A histidine in a loop of the target, a DUF192 domain-containing protein from Eubacteriales, is the landmark of this site. A nanobody meets it with both aromatic side chains and main chain. Every effect on binding described here, like every structure, is a computed prediction and not a laboratory measurement.

Target sequence: MKELKVVNKRNSMFIGNVRIANKFTTRLKGLLGSSPLSSFQGLLIKPCKQVHTIGMRYSISIWYVDQKLRIVRIIDDLEPFKISPYVGDSHLIIEFPSKWAEITGSQEGDLLDVYI

Starting nanobody: EVQLVESGGGLVQPGGSLRLSCAASGRTSSIEVMAWFRQAPGQEREFVAGIQWSNGRTLYADSVRGRFTNSRDNSKNTLYLQMNSLRAEDTAVYYCAAYTVVYGPRSASGDDLDYWGQGTLVTVSS

A model of the two together, with the target as the first chain:
Amino acid sequence: MKELKVVNKRNSMFIGNVRIANKFTTRLKGLLGSSPLSSFQGLLIKPCKQVHTIGMRYSISIWYVDQKLRIVRIIDDLEPFKISPYVGDSHLIIEFPSKWAEITGSQEGDLLDVYI
Amino acid sequence: EVQLVESGGGLVQPGGSLRLSCAASGRTSSIEVMAWFRQAPGQEREFVAGIQWSNGRTLYADSVRGRFTNSRDNSKNTLYLQMNSLRAEDTAVYYCAAYTVVYGPRSASGDDLDYWGQGTLVTVSS
Repeated sequence: MKELKVVNKRNSMFIGNVRIANKFTTRLKGLLGSSPLSSFQGLLIKPCKQVHTIGMRYSISIWYVDQKLRIVRIIDDLEPFKISPYVGDSHLIIEFPSKWAEITGSQEGDLLDVYI
Repeated sequence: EVQLVESGGGLVQPGGSLRLSCAASGRTSSIEVMAWFRQAPGQEREFVAGIQWSNGRTLYADSVRGRFTNSRDNSKNTLYLQMNSLRAEDTAVYYCAAYTVVYGPRSASGDDLDYWGQGTLVTVSS
């Protein structure tokens, strides 16, 4: 299963291993149940400028990231059954465990390094 | 698999009402969430309303909150969208959609959906 290693360039913090969302990865998560992501796990949705959380049972952190891999917006505690703001500059959205920006010291404007 | 068929579209005047239906067939027991999306000419597809199938809890886009009502008929595996106080900007092709796995957030443009209907055209015009 292909995962991307993500690091915050400003503070050198390892952010996590991030899988790209597709029907296969979504089906695999379904087989493992609907548990929250563990620490240092992420799910990347691309292209994406807005998400909804219908059917979820727990809060999450979502990071809007532009084409240059800059974090343009963070919602660090998005509740279930919400629709997130539309962010036109976003190229992709990464889901992380709730409060993951606070935990990793990540903030809007930070640049991400991505490795295979 | 799951098949979705929308109906109920048509031409209405501003301020009018329409009721859309989406009949689901096939492996309907696997459906976790059903939703309505719409796409106006030259625009990206956008989320309108969604419903968790097991409990009927719904979420609405801000642009339709208070005017549109999602509902379901479990015995017919049918999703309804009652659209009131229609405006010109509601003109679009409306699509019914289904998610058979819910884990994590989903794109509000619907690019990651499991199943789609063919769409039904709603035109709001004076």

Numbering runs sequentially along each chain and follows no antibody scheme. The histidine is target H52, contacted by the binder's framework F47 and by Y99 and R106 of CDR3. To one side, the binder's CDR2 covers target I54 and F81 through I83. To the other, CDR3 extends toward target K29 and S35. Each round makes one substitution in the current lead, initially the starting design.

## Round 1: P105->F

Predicted affinity following P105->F decreases relative to the current lead. The binder's CDR3 proline nestles among target V51, M56, I60 and E95, whereas the variant cannot be docked with confidence. Phenylalanine may be too large for this recess, and it gives up proline's restraint on the loop.

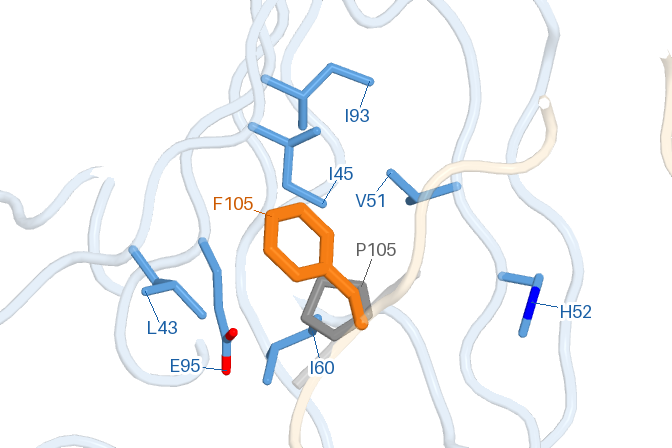
P105->F beside target V51, I60 and E95, with the old side chain gray, the new one orange and target residues blue. Dashes in these pictures mark polar contacts in a single prediction; the text follows the consensus of the predictions, so the two can differ.

## Round 2: L59->V

All told, the L59->V variant is predicted to bind about as well as the lead. In CDR2, valine touches target I54, F81, K82 and I83 just as leucine does, though binder Y103 slips off target S34. This largely hydrophobic patch seems content with either branched side chain. Leucine stays.

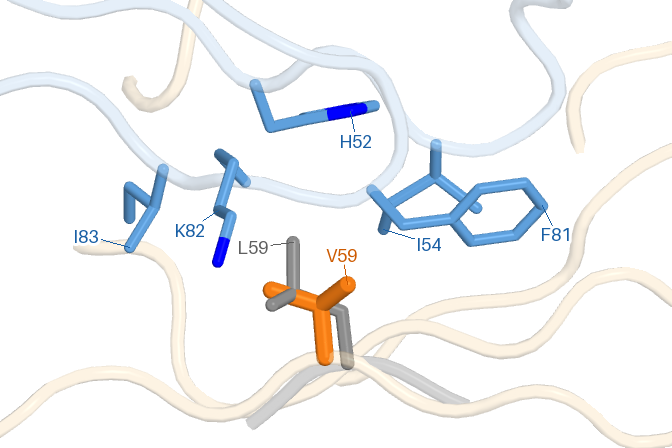
L59->V with target I54, F81, K82 and I83.

## Round 3: G50->L

The model rates G50->L as likely a far looser binder than the lead. This CDR2 glycine only grazes target I54, and with leucine no reliable complex emerges. The apparent gap may be space that the surrounding residues need in order to meet.

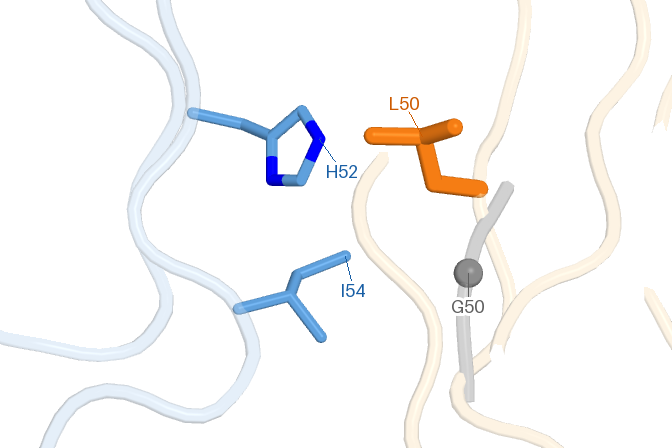
G50->L with target H52 and I54.

## Round 4: S107->R

Following S107->R, computed affinity falls below that of the lead. The CDR3 serine lies loosely beside target I45, C48 and Q50 through H52. The arginine variant has no well-defined placement, so the contacts cannot say why this version of the loop fails to accommodate it.

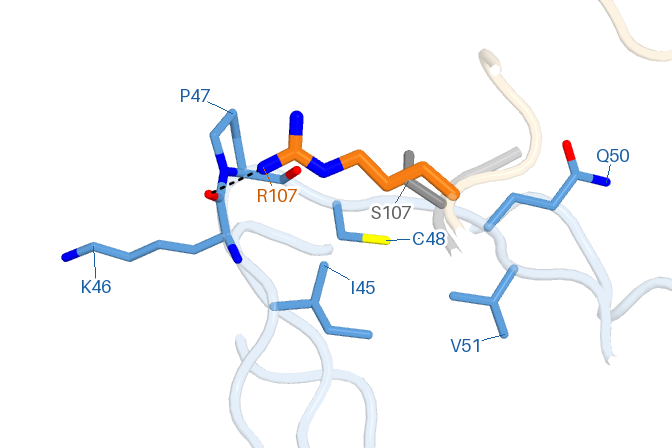
S107->R with target I45, C48, Q50 and V51.

## Round 5: D114->R

Overall, the D114->R variant is predicted to bind far more weakly. The CDR3 aspartate makes only glancing contact with target K23, and the variant's binding mode is uncertain. Reversing the charge near a lysine could turn attraction into repulsion, or it could disturb the loop itself.

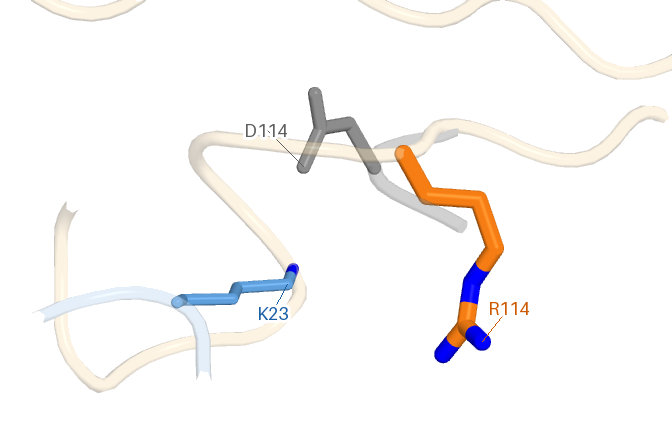
D114->R, laid onto the earlier design's pose, with target K23.

## Round 6: R57->N

R57->N is expected to give a looser binder than the lead. The binder's CDR2 arginine rests against target F81, but the asparagine variant finds no dependable fit. A short, polar amide probably offers the aromatic ring too little nonpolar surface.

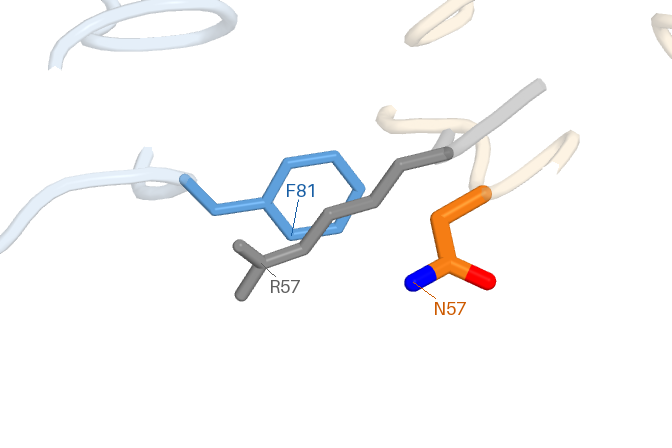
R57->N with target F81.

## Round 7: G104->M

Modelled affinity following G104->M rises above that of the lead. The CDR3 glycine merely brushes target M56, Y58 and E95, while methionine reaches T26 and K29 in a helix and L43 in a strand. The backbone of binder Y103 also gains a hydrogen bond to target Y58, and binder P105 picks up target I45.

A flexible, nonpolar side chain appears to fill unused space here and settle its neighbors. The variant becomes the current lead.

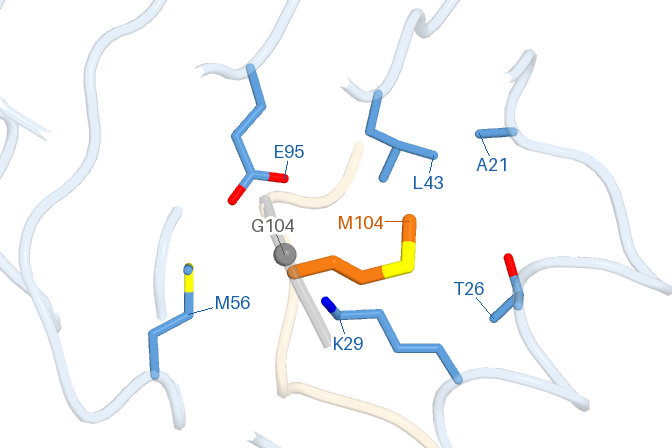
G104->M with target T26, K29 and L43.

## Round 8: S107->K

On balance, the S107->K variant is predicted to bind far more weakly than the new lead. Serine lightly touches target C48 and Q50 through H52, and with lysine the model cannot settle on a complex. As with arginine, the loop in its present setting seems unable to place a long, charged side chain.

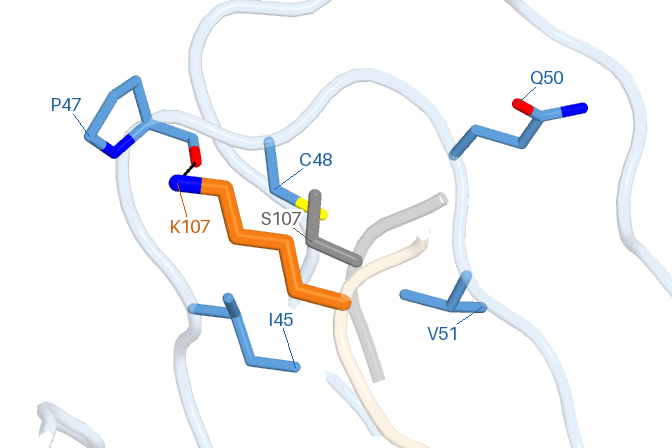
S107->K with target C48, Q50 and V51.

## Round 9: V102->G

V102->G comes out as likely far looser than the lead in the model. The CDR3 valine lies against target G55, and removing its side chain leaves no trustworthy docking. Glycine presumably both sacrifices that contact and makes the loop more mobile.

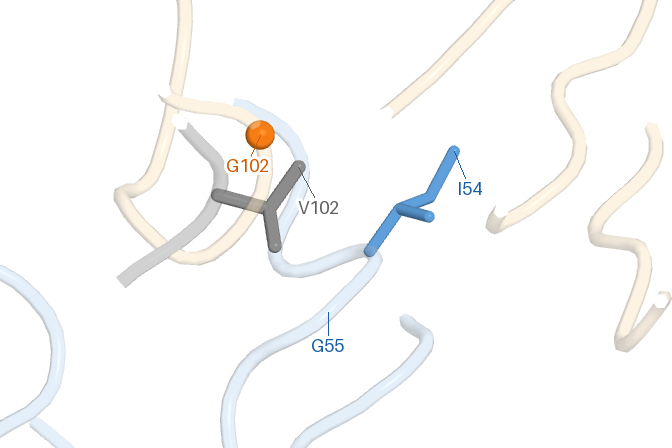
V102->G with target I54 and G55.

## Round 10: L113->Y

Predicted affinity following L113->Y increases greatly over the lead. The CDR3 leucine has no lasting contact with the target, but tyrosine hydrogen-bonds to target H52. Binder Y99 gives up its own hydrogen bond to that histidine, and binder A108 leaves target V51. In the framework, E44 gains a hydrogen bond to target Y86.

The histidine thus changes partners, and the size of the gain suggests that the new geometry seats the binder better. Y113 joins M104 in the current lead.

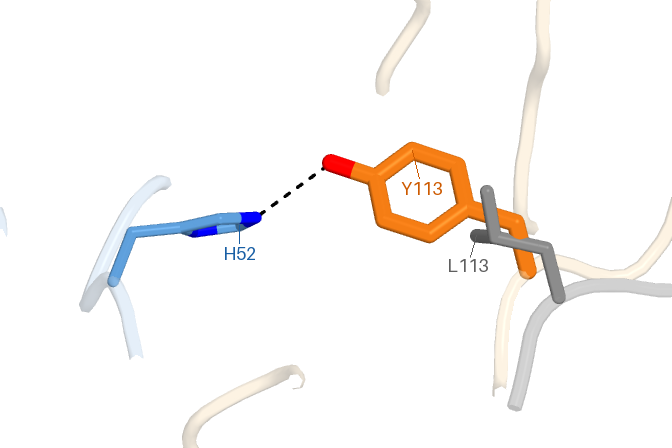
L113->Y with target H52.

## Round 11: V102->A

Taken as a whole, the V102->A variant is predicted to bind no differently from the lead. Alanine still meets target G55. Set beside the glycine result, this suggests that a methyl group supplies enough contact or backbone restraint. Valine is retained.

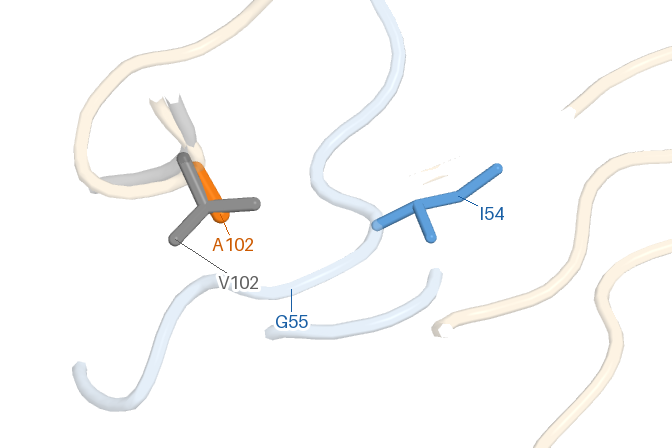
V102->A with target I54 and G55.

## Round 12: D112->Y

The prediction for D112->Y is looser binding than the lead. The CDR3 aspartate only skims target I45. Tyrosine lies against target A21, N22 and I45 and hydrogen-bonds to the backbone of A21 and K46, while binder Y103 and M104 gain target S35 and I45, respectively.

However, binder V101 comes away from target T26 and G30, and binder E44 loses its bond to target Y86. The new contacts apparently do not repay these losses or the removal of the aspartate. D112 stays.

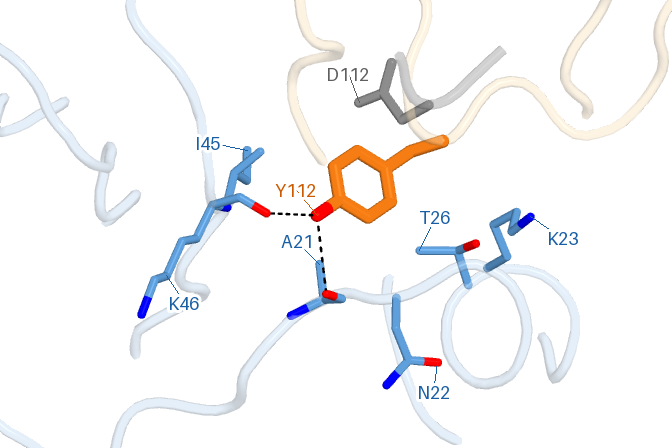
D112->Y with target A21, N22, I45 and K46.

## Round 13: D112->A

Following D112->A, computed affinity drops far below that of the lead. Alanine makes no steady contact with the target, binder M104 loses target K29, and the bond from binder E44 to target Y86 again disappears. Since both a larger and a smaller replacement fare worse, the aspartate may matter for loop shape or charge, which its faint contact would not reveal.

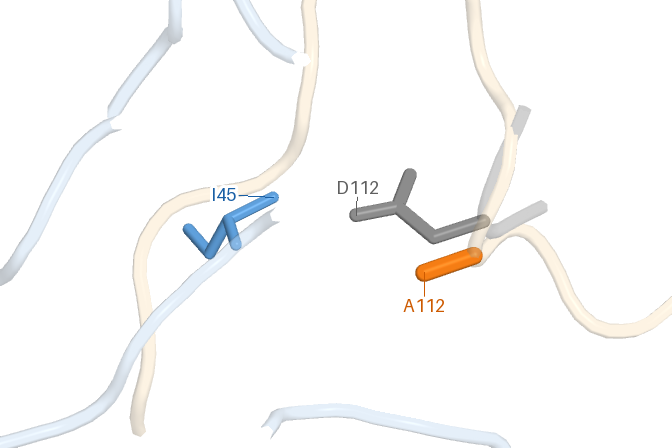
D112->A with target I45.

## Round 14: S107->K

All told, the S107->K variant is now predicted to bind more strongly than the lead. Where serine sits loosely by target C48 and Q50 through H52, lysine runs along I45 and C48 and hydrogen-bonds to the backbone of K46 and P47. Its hydrocarbon stem suits the nonpolar side chains, and its amine suits backbone carbonyls. The bond from binder E44 to target Y86 is lost, so that bond is evidently dispensable.

The only difference from round 8 is binder Y113, which may position CDR3 so that lysine can reach these partners. K107 is carried forward.

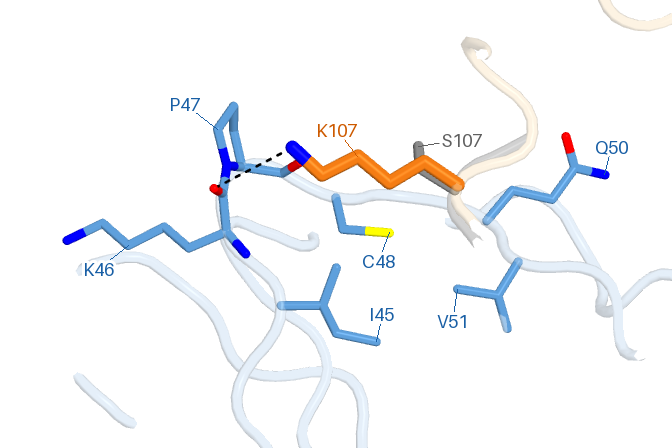
S107->K with target I45, K46, P47 and C48.

## Round 15: G50->M

The model marks G50->M as likely far looser than the lead. Unlike glycine, methionine presses against target H52 and I54, but binder F47 loses both of them and binder Q52 loses target F81. The new side chain seems to displace existing packing, a crowding effect that would also account for the leucine result.

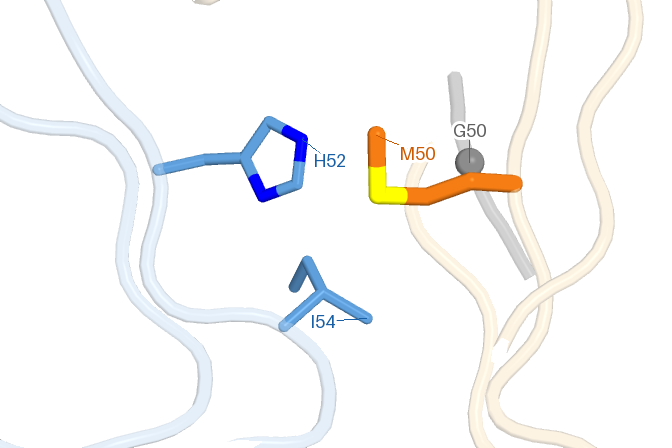
G50->M with target H52 and I54.

## Round 16: V102->F

Predicted affinity following V102->F decreases against the lead. Phenylalanine touches target G55, as valine does, and finds no further partner. The contacts do not explain the decline, though the series suggests a preference for a small side chain over a large one or none.

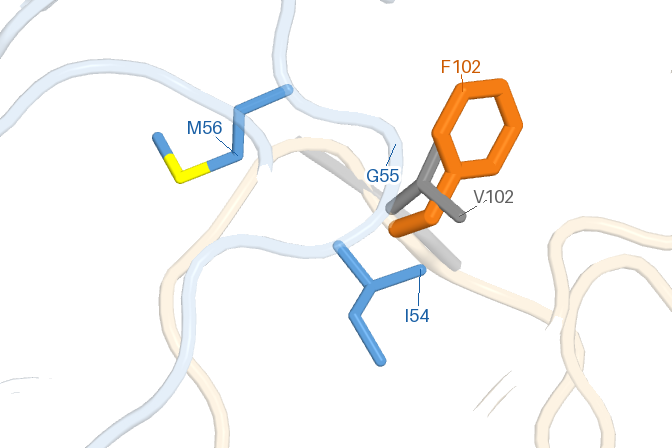
V102->F with target I54, G55 and M56.

## Round 17: Q52->L

Overall, the Q52->L variant is expected to bind much as the lead does. In the binder's CDR2, leucine keeps glutamine's contact with target F81 and adds target G55. The extra nonpolar contact brings no evident benefit, and glutamine remains.

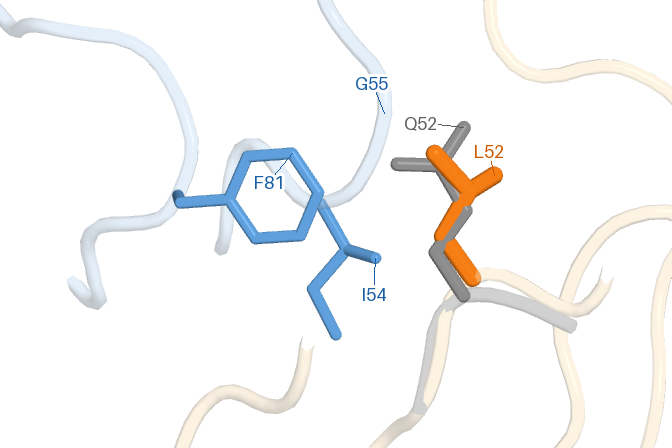
Q52->L with target I54, G55 and F81.

## Round 18: R57->I

R57->I is likely on par with the lead in predicted affinity. Isoleucine preserves the contact with target F81. Binder Y103 shifts away from target K29 and G30 to pack against and hydrogen-bond with the target's own R57.

Since isoleucine serves where asparagine does not, F81 probably needs nonpolar surface more than positive charge. The binder keeps its arginine.

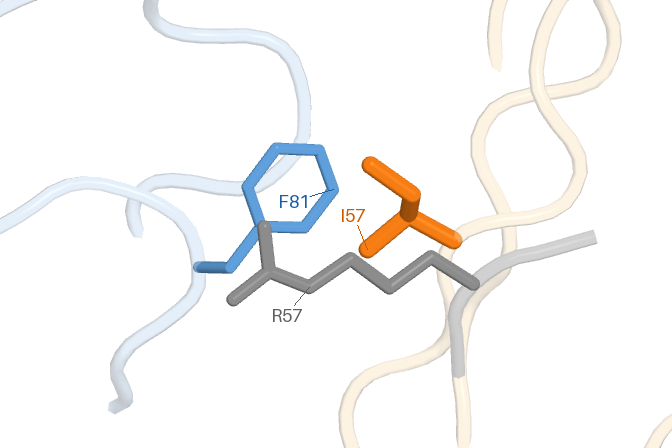
R57->I with target F81.

## What the target asks of a binder

The best design is the lead from round 14, carrying G104->M + L113->Y + S107->K. It is predicted to bind far better than the starting nanobody, and its interface is modelled with confidence.

Final nanobody: EVQLVESGGGLVQPGGSLRLSCAASGRTSSIEVMAWFRQAPGQEREFVAGIQWSNGRTLYADSVRGRFTNSRDNSKNTLYLQMNSLRAEDTAVYYCAAYTVVYMPRKASGDDYDYWGQGTLVTVSS

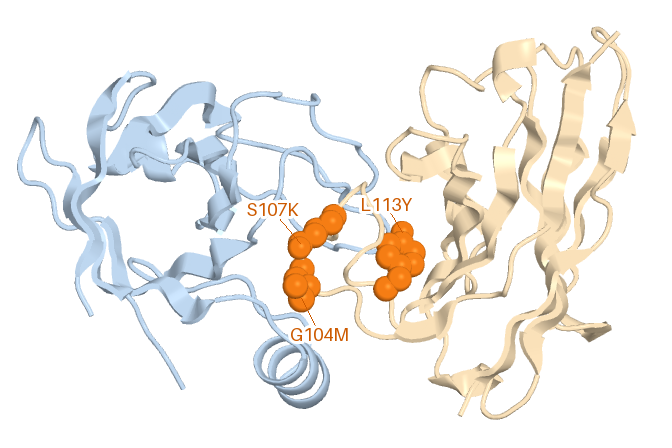
The whole final complex, with the target pale blue, the binder pale orange and side chains that differ from the start as orange spheres.

The predictions favor a CDR3 anchored around target H52, with binder Y113 hydrogen-bonding to the histidine and the backbones of R106 and A108 pairing with target H52 and Q50. They favor a flexible hydrophobic side chain at binder 104, reaching target T26, K29 and L43, next to the compact P105. Lysine at binder 107 is favored for the target's K46 and P47 backbone, but only in the design that already has Y113.

On the CDR2 side, the predictions allow some latitude at binder 52, 57 and 59, provided the side chains offer enough nonpolar surface to target F81 and its neighbors. Binder 102 is best kept small, as valine or alanine.

The predictions argue against bulk at binder 50, phenylalanine at 102 or 105, glycine at 102 and asparagine at 57. They also favor keeping binder D112 and D114, which hardly touch the target yet tolerate none of the replacements tried.